An arginine followed by two leucines, together in one loop, gives this site its character: a positive charge beside a hydrophobic patch. The target is a PPPDE domain-containing protein from Pseudogymnoascus, and the binder is a helical minibinder of 81 residues. Every structure and outcome here reflects a computed view of the interface, not a laboratory measurement.

Target sequence: MPRLYIAMYEAGTGNYEHWALCVDGDGDNAPTIFEVSGEHGTFAKSAVQDEPESRLLHKRNIAVGEVNERDMPELLKVIDDAKVDNETTEWNCQDYVIEILETLYEECIIDEDDEEFKRGMKKAKDKYFGPL

Starting binder: NSSLFNAASGGYSFERLEAMAQIAQKLLDAARAAGDDIAPEQFDEVGAKYKGKLTPEQLAIYEAERDSPPMRNIYELLRNR

Folding the sequences together gives this model.
């Protein structure tokens, strides 16, 4: 069962962290890091197979559940279809991750009873740096 | 949440912060290999002594950022590993 987690990185201010959504690879395959890069107004999607911990600014991972291997095509489609909002000033890399995870949950790709998702999303949202 | 978004990254892209992390790690690796003190207050001395290990592109970033708070925070993060 591929695991999902949020990797969080130092972003220079102490109040804001860079987030990426990580999906475990199958067997010996490296996880895939899904994120947006750039600055407000110029964000672009990225997908790279690598260990999130190998990036020097890595601080922690927060587990946010798991998916059945047979649902991986639907998971990848949700991520591929995810919108990058370069119009809203307050939108950032954290919103990208949260919006994907919420869509995965709403579409039942993540089990509605997944307690690791519920706990992990609460932990992540406690660290969220966005408008209230 | 007044102007927190405008200050969120401190004016630094994540890509620039990653470049600064590579620089700090190179400096730490050089100092550790030499047996030098790497305490946080030694950053200026470590930088001055080992900046010759940096590529020209890395050196330009180092000189621009060596006194910046993000560079100091990154050094602290990496030395504690």
């Amino acid at each position: 069962m591929p695991r999902l987690y949020i990797a969080m990185y130092e972003a220079g201010t102490g109040n804001y962290e860079h987030w990426a959504l990580c999906v475990d690879g199958d067997g010996d395959n490296a996880p895939t890091i899904f994120e947006v890069s750039g600055e407000h107004g110029t964000f672009a999607k990225s997908a790279v197979q690598d260990e999130p911990e190998s990036r020097l600014l890595h601080k922690r991972n927060i587990a946010v559940g798991e998916v059945n291997e047979r649902d991986m095509p639907e998971l990848l489609k949700v991520i591929d279809d995810a919108k990058v909002d370069n119009e809203t000033t307050e939108w950032n890399c954290q919103d990208y991750v949260i919006e994907i995870l919420e869509t995965l949950y709403e579409e039942c790709i993540i089990d509605e009873d997944d307690e690791e998702f519920k706990r992990g999303m609460k932990k992540a949202k406690d660290k969220y740096f966005g408008p209230l | 949440n007044s102007s927190l978004f405008n200050a969120a990254s401190g004016g630094y892209s994540f890509e620039r912060l990653e470049a600064m992390a590579q620089i700090a790690q190179k400096l730490l690796d050089a100092a550790r290999a030499a047996g030098d003190d790497i305490a946080p207050e030694q950053f200026d001395e470590v930088g001055a002594k080992y900046k010759g290990k940096l590529t020209p592109e890395q050196l330009a970033i180092y000189e621009a950022e060596r006194d910046s708070p993000p560079m100091r925070n990154i050094y602290e993060l990496l030395r504690n590993r």

At the start, binder helix 2 lies along that loop, with Glu18 forming a salt bridge to target Arg55 and Ala21 resting against target Leu56 and Leu57. Helix 1 meets target Tyr16 and Phe129, while helix 5 reaches target Glu10, Gly12 and both leucines. Each variant is made from the running best and compared with it, and its mutations are dropped unless stated otherwise.

Glu18Asp with Leu77Met comes out behind in the prediction. The shorter aspartate loses the salt bridge to target Arg55 and only grazes Leu57, while methionine in helix 5 keeps leucine's contacts with target Glu10 and Leu57. Insufficient reach at position 18 is the likelier cause, though the mutations are not separated.

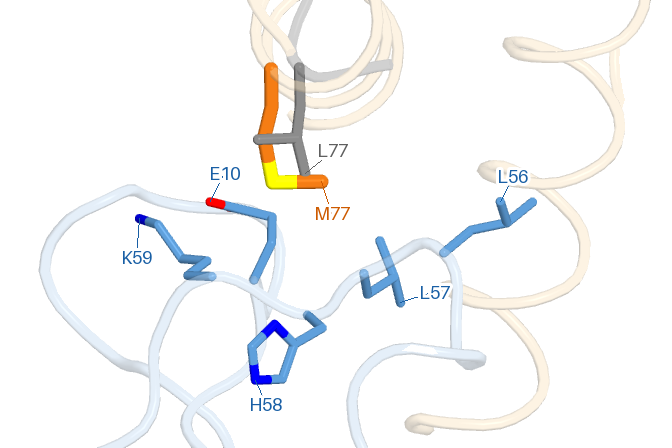
Leu77Met, with the old side chain in gray, the new one in orange, and target Glu10, Leu56, Leu57, His58 and Lys59 in blue. In every panel, a dashed line is a polar contact in that particular model; the discussion ignores those that don't recur across predictions.

Pro70Met is predicted to boost binding and is carried forward. This helix 5 position touches target Gly12 before and after. Elsewhere, binder Ser2 gains target His40, binder Phe5 replaces Ser9 against target Tyr16, and binder Ile74 slips from target Leu57. Removing the rigid proline may let the binder settle differently, but the local contact does not explain the gain.

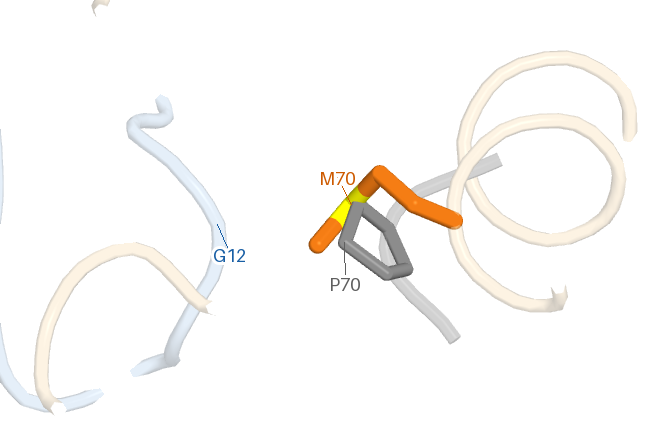
Pro70Met beside target Gly12.

Leu17Val with Glu18Ala makes a far poorer predicted binder. In the running best, these helix 2 residues contact target Ala11 and Arg55, respectively; the variant cannot be placed reliably on the target. Alanine cannot form a salt bridge, and valine is shorter than leucine and less suited to a helix, so either could contribute.

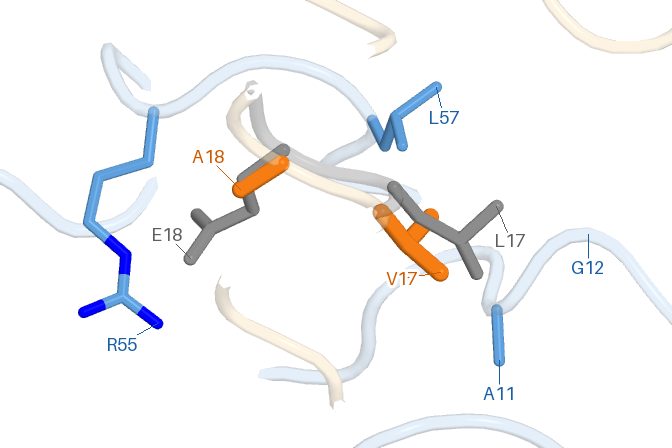
Leu17Val and Glu18Ala with target Ala11, Gly12, Arg55 and Leu57.

With Ala21His, predicted binding is sharply reduced. Alanine's methyl group on helix 2 sits against target Leu56 and Leu57, and with histidine no dependable arrangement emerges. A larger, more polar ring probably cannot fit where the helix passes so close to the leucines.

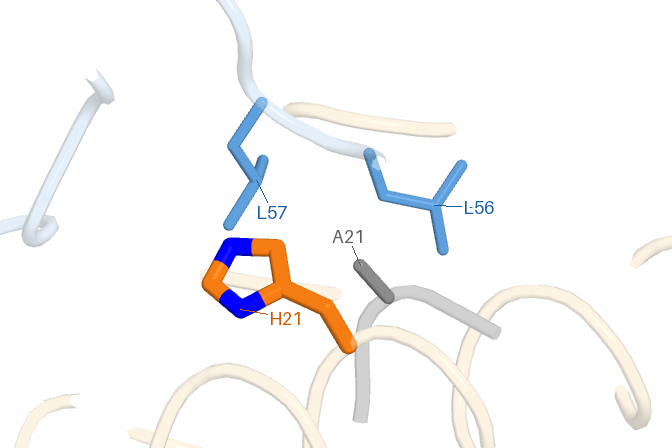
Ala21His next to target Leu56 and Leu57.

Glu18Arg with Gln22Asp falls far behind in the prediction. The original helix 2 residues meet target Arg55 and Leu56, respectively, whereas the variant's placement is uncertain. Putting a positive charge opposite the target arginine plausibly turns attraction into repulsion, although aspartate, a weak helix former, may add to the cost.

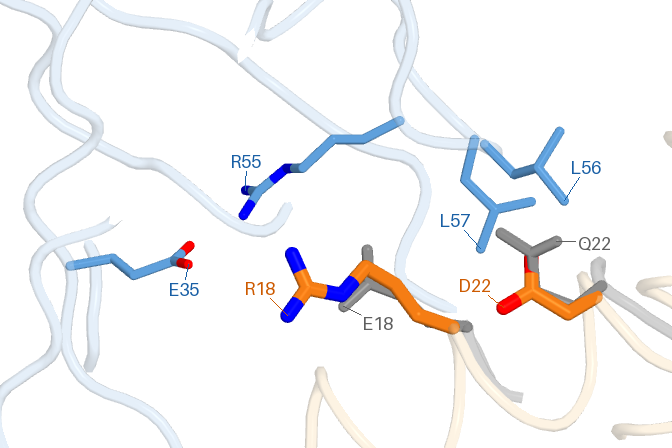
Glu18Arg and Gln22Asp with target Glu35, Arg55, Leu56 and Leu57.

Ala8Ser with Glu15Arg is predicted to diminish binding. Ala8 in helix 1 hydrogen bonds through its backbone to target Thr13 and lies against target Tyr16 and Phe129. Glu15 in helix 2 touches target Ser37 and hydrogen bonds to the backbone of target Gly38. Neither replacement holds a consistent contact, and binder Ser2 loses target His40. The loosening spans both helices and cannot be assigned to one mutation.

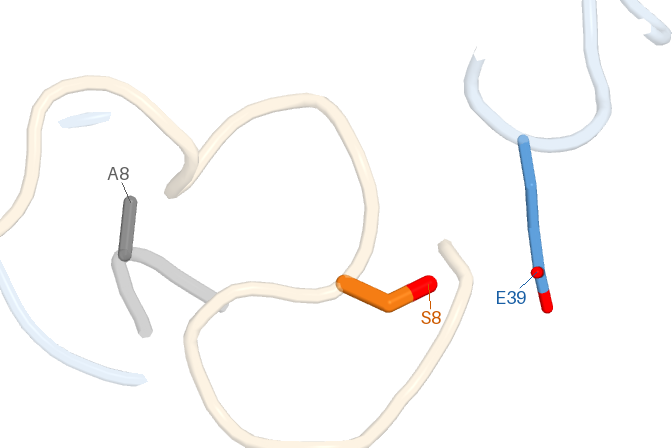
Ala8Ser with target Glu39, the old binder overlaid on the new pose.

Leu77Trp gives a better predicted binder and becomes the running best. Leucine at this helix 5 position now contacts only target Glu10, whereas tryptophan spans Glu10, Leu57 and Lys59. Its broad ring probably covers the target leucine and the nonpolar stems of the charged side chains. Binder Asn73 also gains a hydrogen bond to the backbone of target Gly12, while binder Arg81 loses its bond to that of target His58.

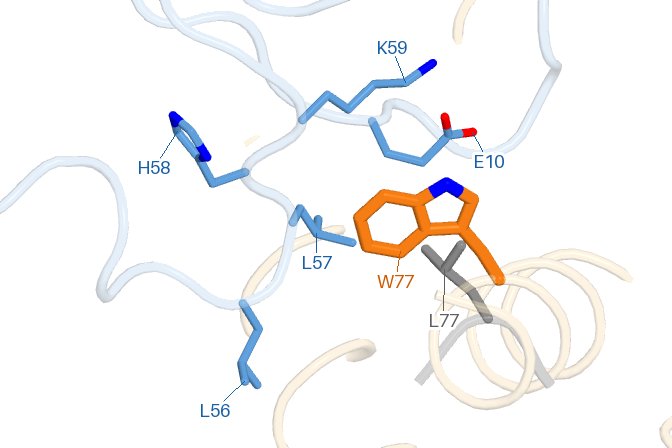
Leu77Trp among target Glu10, Leu56, Leu57, His58 and Lys59.

Ser2Thr leaves predicted binding essentially unchanged. Serine, at the start of helix 1, only brushes target Thr89, and threonine finds no lasting partner. The extra methyl group appears to have nothing to cover.

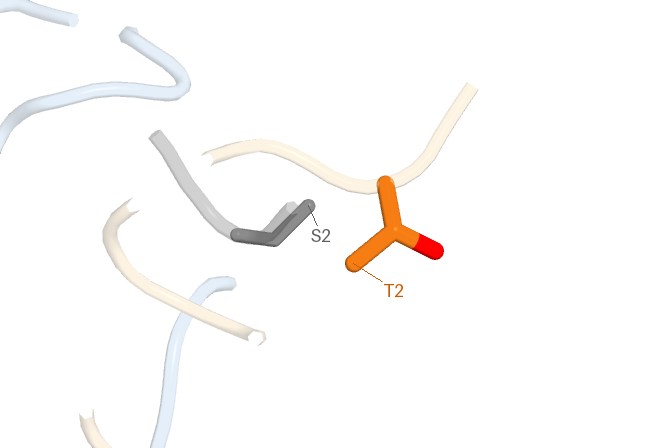
Ser2Thr, the old binder overlaid on the new pose, with no target residue near enough to draw.

Leu4Tyr with Glu15His comes out about level in the prediction. On helix 1, tyrosine keeps leucine's contact with target Phe129 and adds target Glu90 and Pro131. Histidine lies against target Ser37 and bonds to it through the binder backbone, where glutamate made only glancing contact. A wider set of contacts does not necessarily mean stronger predicted binding.

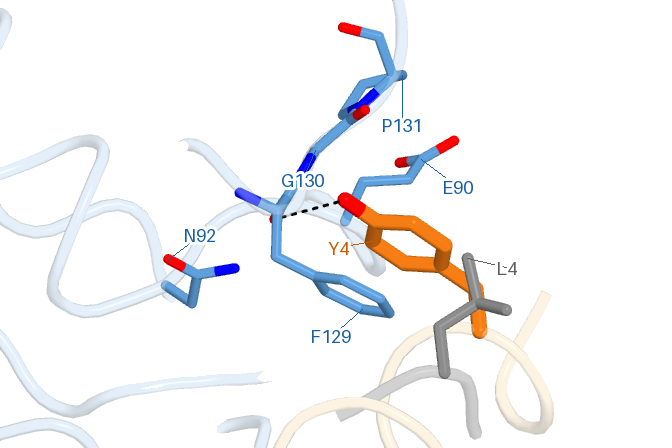
Leu4Tyr with target Glu90, Asn92, Phe129, Gly130 and Pro131.

Ala8Ser alone is predicted to bind about as well as the running best. Serine stays against target Tyr16 and Phe129, though the backbone hydrogen bond to target Thr13 goes. The earlier setback involving this mutation may therefore reflect Glu15Arg, the combination, or the different background before Leu77Trp.

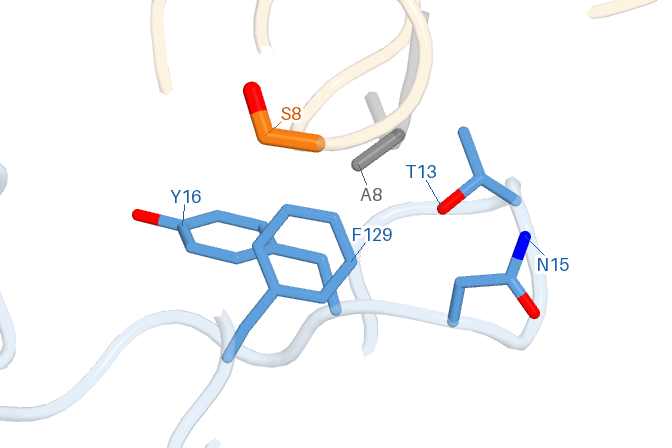
Ala8Ser near target Thr13, Asn15, Tyr16 and Phe129.

Glu18Trp is predicted to diminish binding greatly. The partner of target Arg55 becomes a bulky neutral ring, and the binder no longer has a trustworthy position on the target. This variant isolates position 18 as sensitive, although lost charge and added bulk could both be responsible.

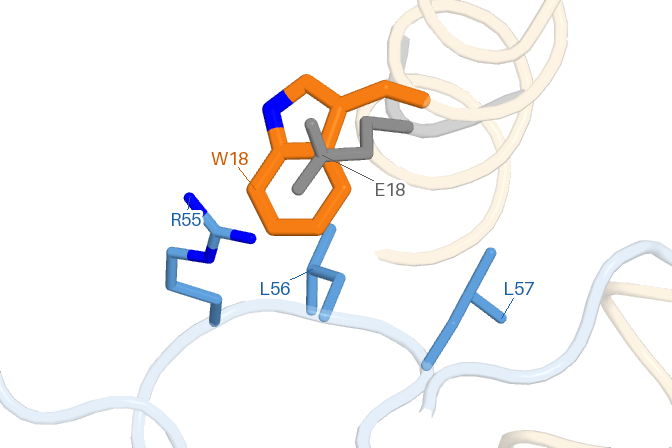
Glu18Trp beside target Arg55, Leu56 and Leu57.

With Asn1Gln, predicted binding is about the same. The binder's first residue trades a faint contact with target Thr89 for an equally faint one with target His40, and binder Ser9 regains target Tyr16. Lengthening an amide at this probably mobile chain end seems to matter little.

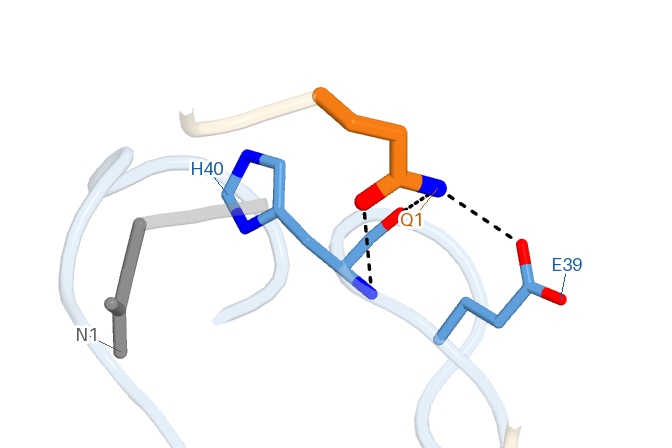
Asn1Gln with target Glu39 and His40, the old binder overlaid on the new pose.

Asn1Leu is neither a better nor a poorer predicted binder. Leucine makes fuller contact with target Thr89 than asparagine does, and binder Ser9 again picks up target Tyr16. The new nonpolar contact may be too peripheral to help.

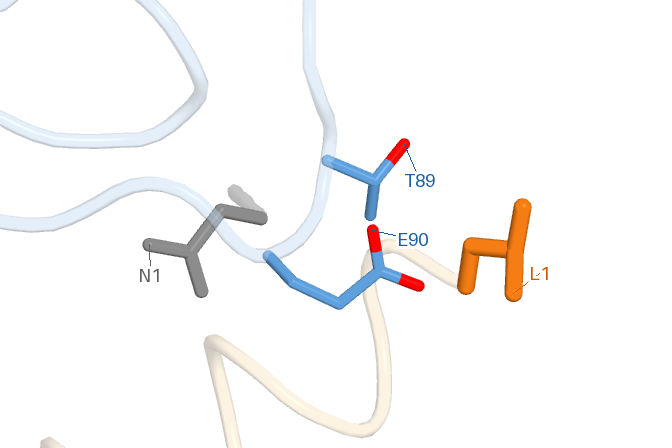
Asn1Leu with target Thr89 and Glu90, the old binder overlaid on the new pose.

Gln22Glu with Ala39Ser comes out ahead in the prediction, and both mutations are kept. Position 22 in helix 2 rests on target Leu56 either way, and position 39, in a binder loop, has no persistent target contact with either residue. The contacts do not explain the gain. Extra negative charge near the target's Arg55 loop might help, but neither mutation can be credited alone.

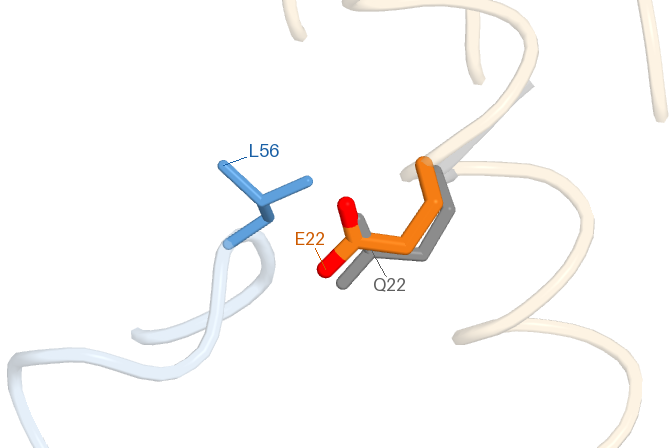
Gln22Glu against target Leu56.

Met70Glu with Trp77Leu yields a much poorer predicted binder. On helix 5, position 70 shifts from target Gly12 to Thr13, and position 77 gives up target Leu57 and Lys59, keeping only Glu10. Binder Arg81 recovers its bond to the backbone of target His58, but binder Phe5, Ala8 and Ser13 lose their links to target Asn92, Thr13 and Gly38, respectively. Both mutations replace residues that earlier improved the prediction, so both may share in the loss.

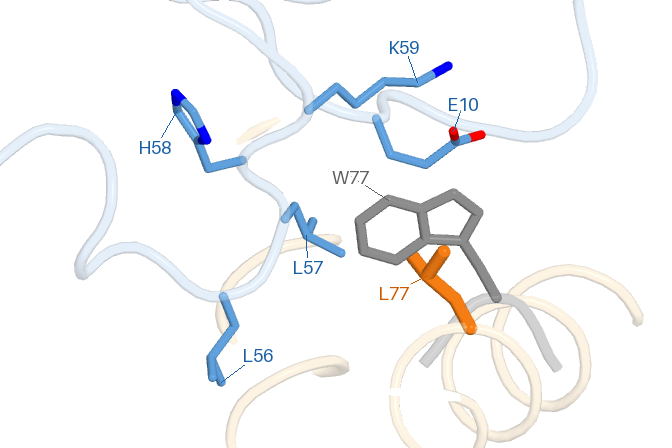
Trp77Leu with target Glu10, Leu56, Leu57, His58 and Lys59.

Glu15Arg with Glu22Arg leaves predicted binding roughly unchanged. At position 15, a hydrogen bond from the binder backbone to target Ser37 replaces the side-chain one, and binder Phe14 gains a similar bond. Binder Arg22 still lies against target Leu56, presumably through its nonpolar stem. Unless their effects cancel, these charge reversals suggest that neither position requires an acid.

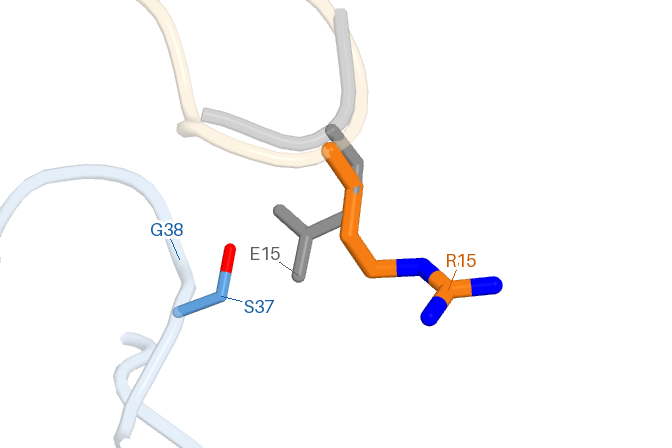
Glu15Arg near target Ser37 and Gly38.

For Leu17Tyr with Glu18Ala, predicted binding is greatly reduced. The helix 2 contacts with target Ala11 and Arg55 give way to a complex too uncertain to interpret. Glu18Ala has now fared badly alongside both a smaller and a larger residue 17, which points to the missing salt bridge without clearing either neighbouring mutation.

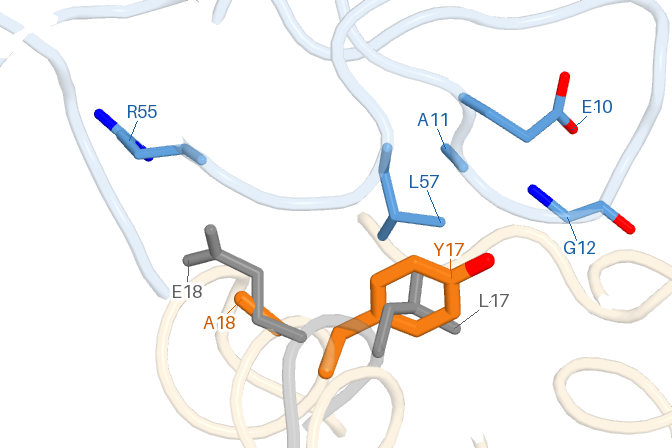
Leu17Tyr and Glu18Ala with target Glu10, Ala11, Gly12, Arg55 and Leu57.

Leu78Ile ends up about even with the running best in the prediction. Leucine on helix 5 only skims target Leu56, and isoleucine skims both Leu56 and Leu57, while binder Arg81 loses its hydrogen bond to the backbone of target Leu56. This edge position appears to accept either hydrophobic shape.

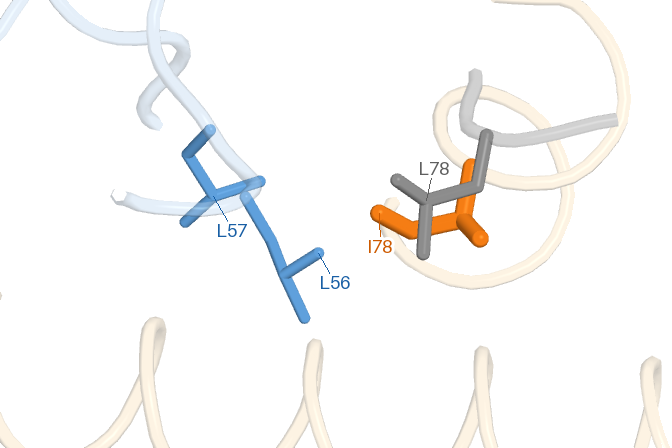
Leu78Ile beside target Leu56 and Leu57.

Ile74Phe is predicted to diminish binding. Isoleucine on helix 5 scarcely reaches target Leu57, whereas phenylalanine contacts target Glu10, Ala11, Gly12 and Leu57. Binder Met70 gains target Thr13 and binder Leu78 gains target Leu56, but Ala21 and Glu22 on binder helix 2 both lose that leucine. The ring may act as a wedge, adding helix 5 contacts at the expense of helix 2.

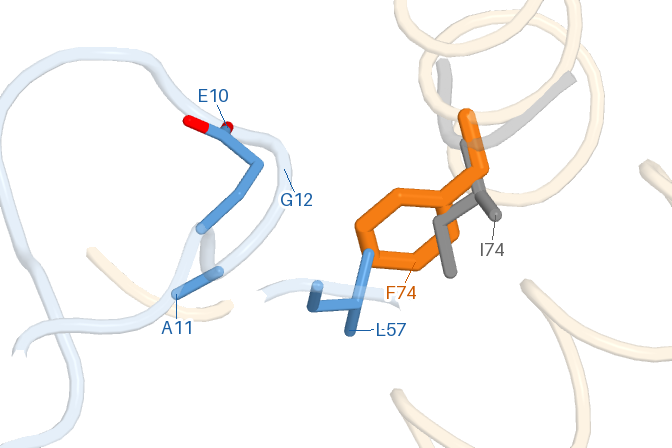
Ile74Phe among target Glu10, Ala11, Gly12 and Leu57.

The overall best design carries Gln22Glu, Ala39Ser, Pro70Met and Leu77Trp. It is a far better predicted binder than the start, and its interface is modelled with confidence.

Final binder: NSSLFNAASGGYSFERLEAMAEIAQKLLDAARAAGDDISPEQFDEVGAKYKGKLTPEQLAIYEAERDSPMMRNIYEWLRNR

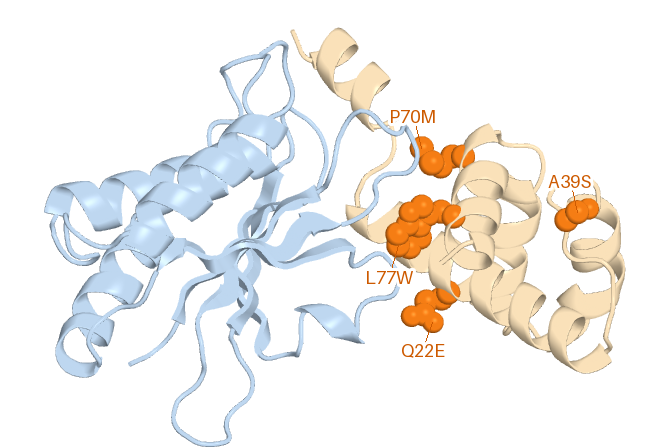
The whole final complex, with the target in pale blue, the binder in pale orange and the side chains that differ from the start as orange spheres.

The predictions favor a binder that holds helix 2 close against the target's Arg55, Leu56 and Leu57. That means glutamate at binder position 18, with the charge and reach to meet the arginine, and a small side chain such as alanine at 21. On helix 5 they favor tryptophan at 77, across target Glu10, Leu57 and Lys59, and methionine over proline at 70, beside target Gly12. Binder Phe14 sits against target Tyr9, His18 and Leu57, and binder Phe5 against target Tyr16, Phe43 and Asn92. Neither is varied, so keeping these aromatics rests on their modelled contacts alone. Binder Leu17, against target Ala11, is also reasonable to keep, though it is never changed by itself.

Glutamate at 22 is favored together with serine at 39, but an acid there does not appear essential. Binder positions 1, 2, 4 and 78 accept the changes tried without predicted gain, while tolerance at 8 and 15 depends on context. The predictions argue against shortening, neutralizing or reversing the acid at 18, and against bulky rings at 21 or 74, even when, as at 74, the ring itself touches more of the target.